A nanobody against a DUF4429 domain-containing protein

A loop methionine, with its long, flexible, nonpolar side chain, was the most distinctive residue of the chosen site on a DUF4429 domain-containing protein from Microcella. The site also held other nonpolar residues and several lysines. The binder was a nanobody, numbered here sequentially rather than by an antibody scheme. All structures and effects were computational, with structure prediction rather than an assay deciding each outcome.

Target sequence: MTDTTTAKGVNGSVSFDGQLVTITRKGIGNKGAKTIPLRSIGGVQIRPATMLVNGFLALSVSGEVGRSSGGVGRLQDAANDENAVIFTKKQSADFEAFRDAVLAQL

Starting nanobody: QVKLEESGGGLVQAGGSLRLSCAASGSVSSLALVGWFRQAPGKEREFVADIDLYDGSTYYADSVKGRFTIYRDNYKNTVYLQMNSLKPEDTAVYYCNADGLKTLNPYWGQGTQVTVSS

Co-folded model of the target and the binder:
């Protein structure tokens, strides 16, 4: 059994309890959390952050079309993606731990 | 666009206090995280403290915990860094830094010099 792993970023947060991933986004259009069963997750991608350019974590979710996803390095695309969270260099370790925890259970 | 203007730096004796201000103007409603970095001569820029504008949570580098306090003014677009018990190793240019919900890159101010004499 794994403990809940949480990472807080700039525009939201992610958590994983071993069965569900929860994405919470700040802003007008998304006040609540989005909950995604592990079996619906196809992958977890990270663009590393530097001092000058924020990074992001993005989830690939089964059955969702037209989303920006892996291979796209543009931060603006991640800012508009409901399945992505932007993070700073300081926040990076938590997001890497989140990704590793999810990937270990896929 | 967001513009960040720092003020409040100066020369102070060890053990003294200063309060830095970071005033934000422009498209400020999209800001989420505002904080401070510092850079001493010949060293890399390092994180000092930040505050989340949505939930008020704060985070501090270990080197400043207990001595520095970051807070915001509810009536202004201004974030403050209260620096107490200053040490010569706190001497640096202090930069305001802000991250927005939808910005491509962090915003940076021009910097304000803090010099702590022994």

In the starting model, the nanobody's framework residues F37, R45 and W108 lay against that methionine, target M51. Its second binding loop, CDR2, faced the target's lysines: D50 paired with K90, D52 with K8 and K26, and D55 with K8. CDR3 ran past target V10, N11, L52, N54 and L75. Each step made several substitutions in the nanobody and was compared with the baseline, the best design up to that point.

The first step made D55S, S57H, L101K and P106T, which in silico should lower affinity sharply. No reliable pose emerged. Nanobody D55 and S57 had both held target K8, while L101 had rested on target N11 and K26, and P106 on target L52. Removing an acid beside one lysine and adding a positive charge beside another plausibly both hurt.

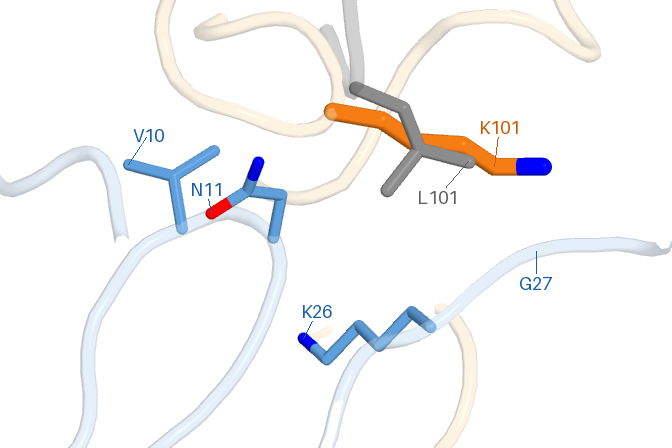
L101K near target V10, N11, K26 and G27, overlaid on the earlier pose, with the old side chain gray, the new one orange and the target blue. Throughout, dashed lines are the polar contacts of just the one model drawn; the text follows the consensus of the predictions, so the two can differ.

With D50N and Y54L, the complex was predicted to hold far less tightly than the baseline, and its pose was uncertain. Asparagine resembles aspartate in shape but lacks the charge for a salt bridge to target K90. Leucine also offered target K26 less flat surface than the tyrosine ring had.

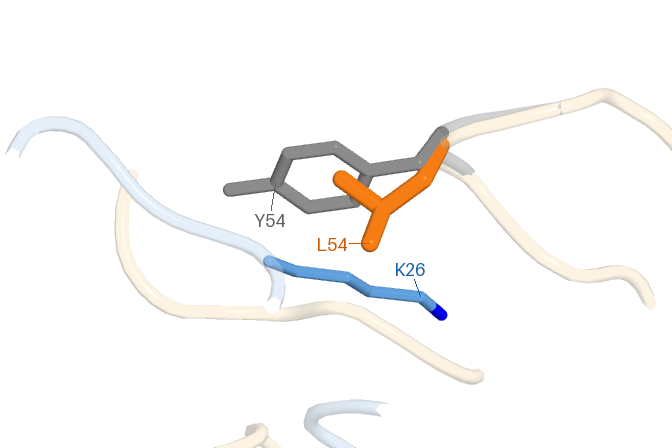
Y54L beside target K26, overlaid on the earlier pose.

As far as predicted binding went, D50S with S57G was detrimental. The model could not place this variant with confidence. The substitutions removed the carboxylate paired with target K90 and the hydroxyl bonded to target K8, probably leaving both lysines less well satisfied.

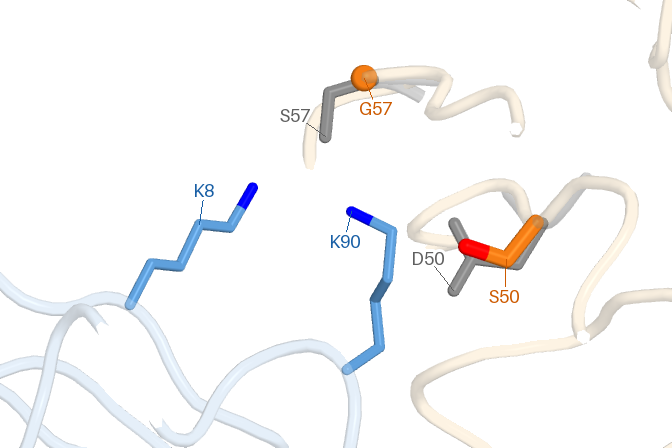
D50S and S57G with target K8 and K90.

A32R, G100L, L104R and P106G greatly weakened modelled binding, and no dependable pose remained. Nanobody A32 in CDR1 and L104 in CDR3 had lain against target V10 and L75, nonpolar neighbors unlikely to welcome arginine. Glycine gave up the proline ring that had met target L52, while nanobody G100 had only grazed target V10.

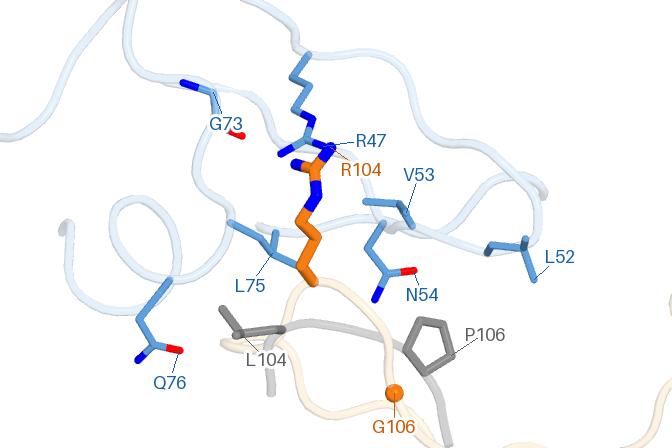
L104R and P106G near target L52, V53, N54 and L75, overlaid on the earlier pose.

D50L and D52E, compared with the baseline, were predicted to reduce affinity severely. The binding mode was left unresolved. Leucine could not pair with target K90. Glutamate kept the charge at nanobody position 52, but its extra carbon may have carried that charge away from its place between target K8 and K26.

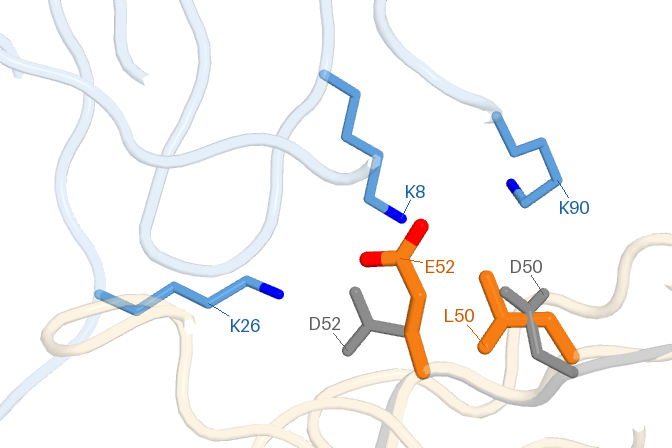
D50L and D52E with target K8, K26 and K90, overlaid on the earlier pose.

In silico, K102F with P106Q should lower affinity. Again there was no trustworthy pose. Nanobody K102 had scarcely reached target A79, so the likelier cost lay in exchanging a compact ring for a flexible, polar side chain against target L52.

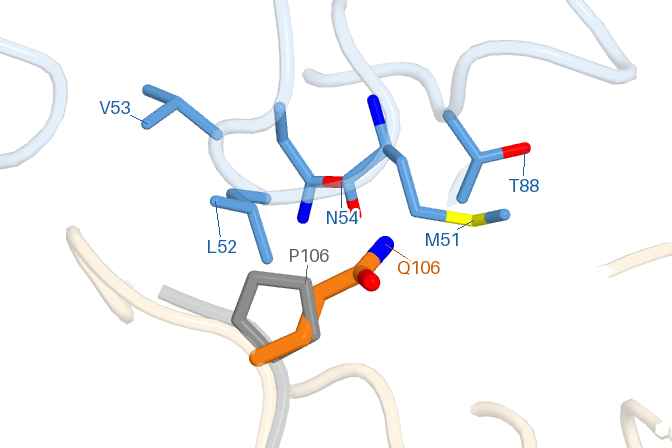
P106Q near target M51, L52, V53 and N54, overlaid on the earlier pose.

With K102H and N105E, the complex was predicted to hold more tightly, and this variant became the baseline. Both CDR3 positions stayed at the margin, 102 brushing target A79 and 105 brushing target L52 and V53, so the contacts did not explain the gain. A less positive loop may have suited the lysine-rich site.

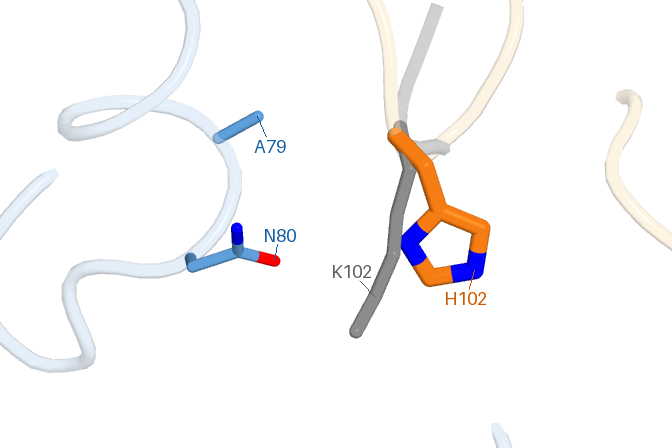
K102H beside target A79 and N80.

For predicted binding, Y54F with D55E was strongly detrimental, and the pose became unreliable. Both changes were conservative: one took the hydroxyl from the ring against target K26, and the other lengthened the acid paired with target K8. The salt bridge may have needed aspartate's shorter reach, although this step could not separate the two.

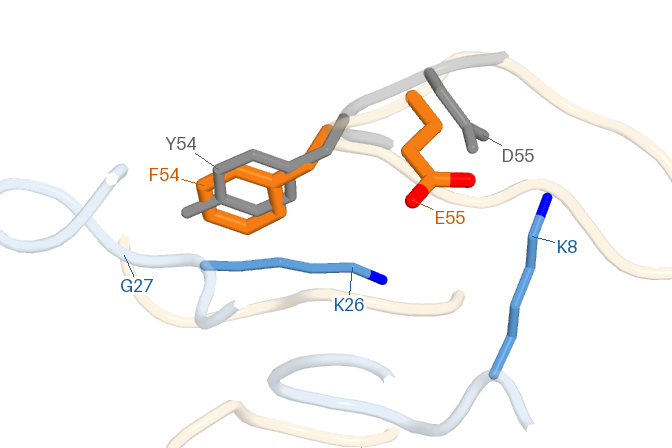
Y54F and D55E with target K8, K26 and G27.

G100L and P106V strengthened modelled binding and were carried into the baseline. Nanobody L100, like the glycine, only grazed target V10. Where proline had met target L52 alone, valine lay against M51, L52 and V53 and made a backbone hydrogen bond with L52. Proline has no amide hydrogen to donate, so its replacement probably let the two backbones pair. Nanobody W108 also gained a hydrogen bond to the backbone of target M51.

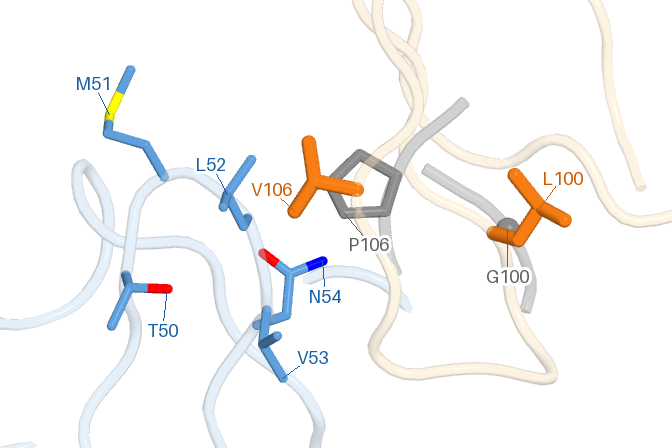
P106V and G100L, with the target loop from T50 to N54.

A32F, Y59E, L104F and V106S, compared with the baseline, were predicted to reduce affinity greatly. No convincing pose was found. Nanobody L104 had by then settled among target N54, F56, L75 and I86, with a backbone hydrogen bond to N54, and phenylalanine may have been too bulky there, as also at position 32 beside target V10. Serine gave up valine's nonpolar surface, and glutamate replaced a ring that had lain along target K90.

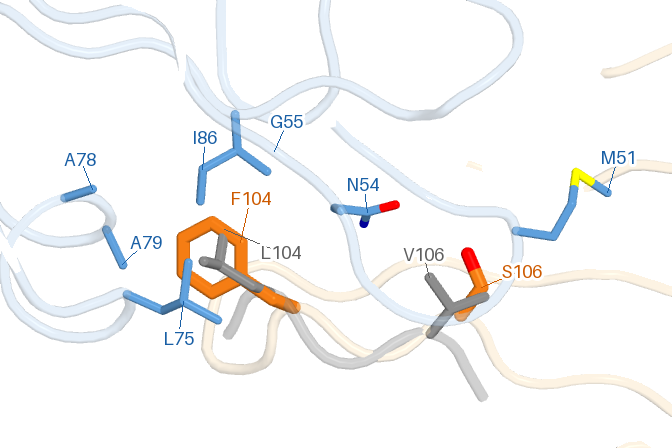
L104F and V106S near target M51, N54, L75 and I86.

In silico, D50I with S57A should lower affinity markedly. The model again failed to settle on a pose. Nonpolar side chains could supply neither the salt bridge to target K90 nor the hydrogen bond to target K8, consistent with the earlier loss when both positions changed together.

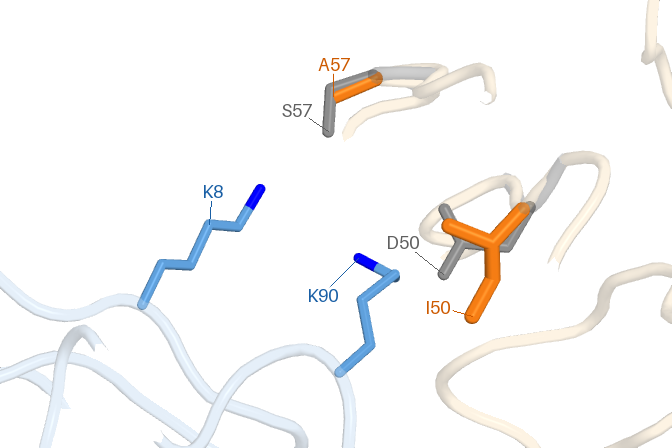
D50I and S57A with target K8 and K90, overlaid on the earlier pose.

With D55S and L101I, the complex was predicted to be far looser than the baseline. Isoleucine kept leucine's contacts with target N11 and K26 and added G27, but serine found no lasting partner. Nanobody D52 and S57 also let go of target K8, and nanobody Y54 left target K26. This suggested that the CDR2 contacts worked as a network, with D55 helping to hold it together.

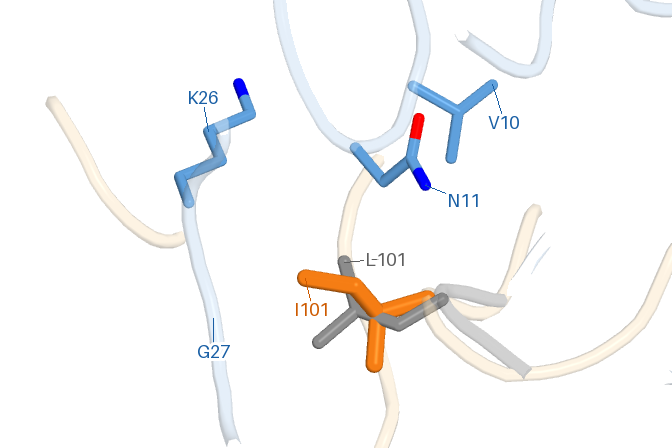
L101I with target V10, N11, K26 and G27.

As for predicted binding, the combination of S30R, D99N, L101A and V106Q was highly detrimental. The nanobody shifted on the target. Its residue 99 left target V10 and N54 for R47 and V53, residue 101 moved to target L52, and residue 106 lost the M51 loop. Position 30 made no steady contact before or after. Losing two nonpolar anchors probably allowed the slide.

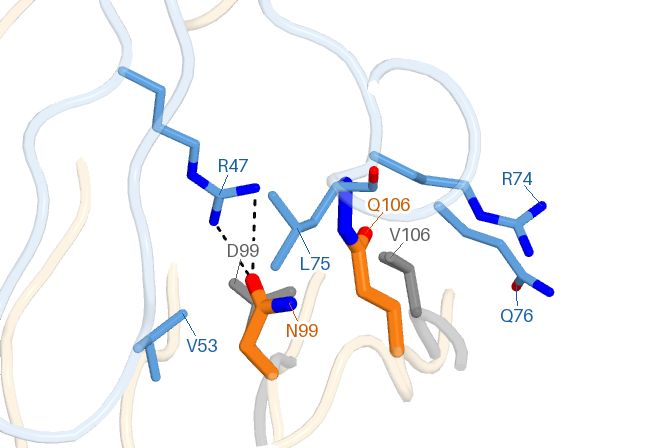
V106Q and D99N near target R47, V53 and L75, with the old binder laid onto the new pose.

L33M and D99T weakened modelled binding. In CDR1, methionine lay against target V10, which leucine had only skimmed. Threonine, however, lost both the aspartate's packing on target V10 and its hydrogen bond to target N54. That loss apparently outweighed the new contact.

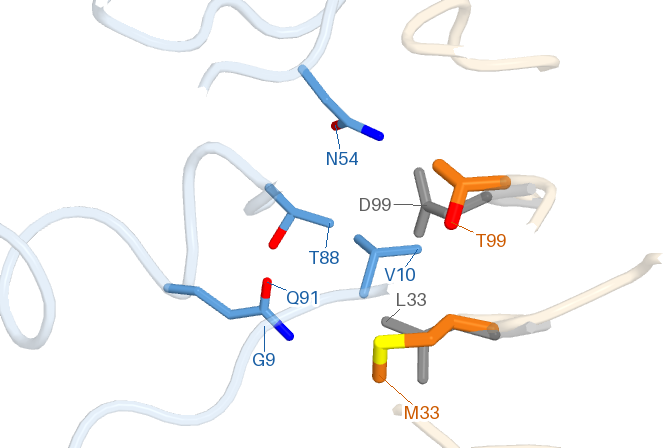
D99T and L33M with target V10, N54 and T88.

Y54N, S57R, L101Q and H102L, compared with the baseline, were predicted to reduce affinity steeply. Asparagine hardly reached target K26, and arginine put a positive charge near target K8, where serine had made a hydrogen bond. Glutamine left target N11 and K26 for G27 and the backbone of I28, which the new leucine also met. These additions seemingly could not offset the repulsion and lost packing.

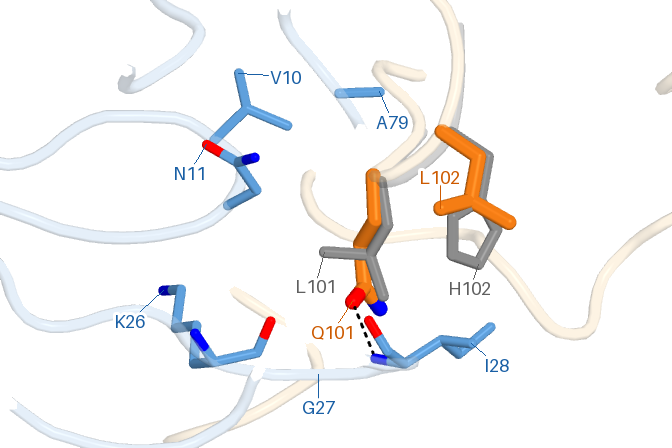
L101Q and H102L with target N11, K26, G27 and I28.

In silico, V28T, Y54F, D99N and E105M together should raise affinity, and the variant became the baseline. Nanobody F54 kept target K26 and added G27, while N99 retained the packing on target V10 and the hydrogen bond to target N54. Nanobody T28 had no steady contact, and M105 only brushed target L52. No single substitution could be credited, but Y54F and D99N were tolerated here, which pointed to their companions, D55E in particular, as the likelier causes of the earlier losses.

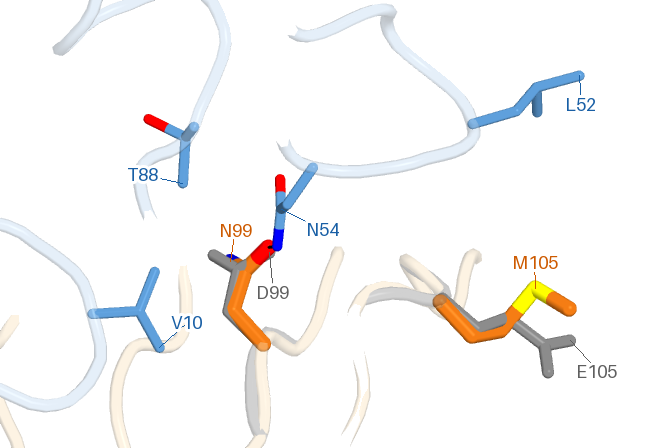
D99N and E105M with target V10, L52, N54 and T88.

With A32L, D50N, D52N and D55Q, the complex was predicted to hold far less tightly, and no credible pose survived. Neutral amides replaced all three acids that had paired with target K8, K26 and K90, so hydrogen bonding alone was probably insufficient. Leucine may also have crowded target V10.

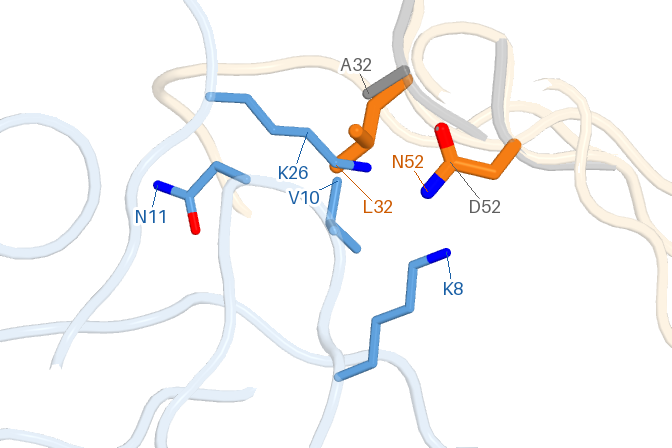
D52N and A32L near target K8, V10, N11 and K26, overlaid on the earlier pose.

The best design overall carried V28T, Y54F, D99N, G100L, K102H, N105M and P106V relative to the start. It was predicted to bind far better than the starting nanobody, with a confidently modelled interface.

Final nanobody: QVKLEESGGGLVQAGGSLRLSCAASGSTSSLALVGWFRQAPGKEREFVADIDLFDGSTYYADSVKGRFTIYRDNYKNTVYLQMNSLKPEDTAVYYCNANLLHTLMVYWGQGTQVTVSS

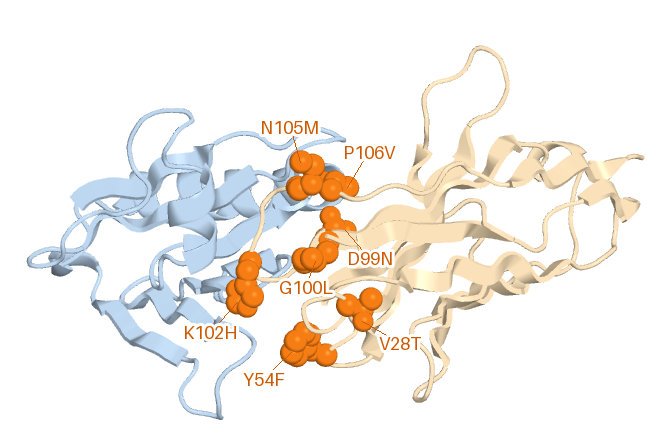
The final complex, with the target pale blue, the nanobody pale orange and side chains that differ from the start as orange spheres.

Because substitutions always came in groups, preferences at single positions remained inferences. Toward target K8, K26 and K90, the predictions favored aspartates at nanobody positions 50, 52 and 55, serine at 57, and aromatic rings at 47, 54 and 59. On the nonpolar side, they favored F37 and W108 against target M51, valine at 106 pairing its backbone with target L52, and leucine at 104 against target L75 and I86. They also favored leucine at 101 against target N11 and K26, a small alanine at 32 beside target V10, and aspartate or asparagine at 99 to bond with target N54. Nanobody positions 100, 102 and 105 were peripheral and accepted change. The changes to avoid, on these predictions, were neutralizing or lengthening the CDR2 acids, placing positive charge near the target's lysines, enlarging nanobody residues 32 or 104, and putting a polar side chain or glycine at 106.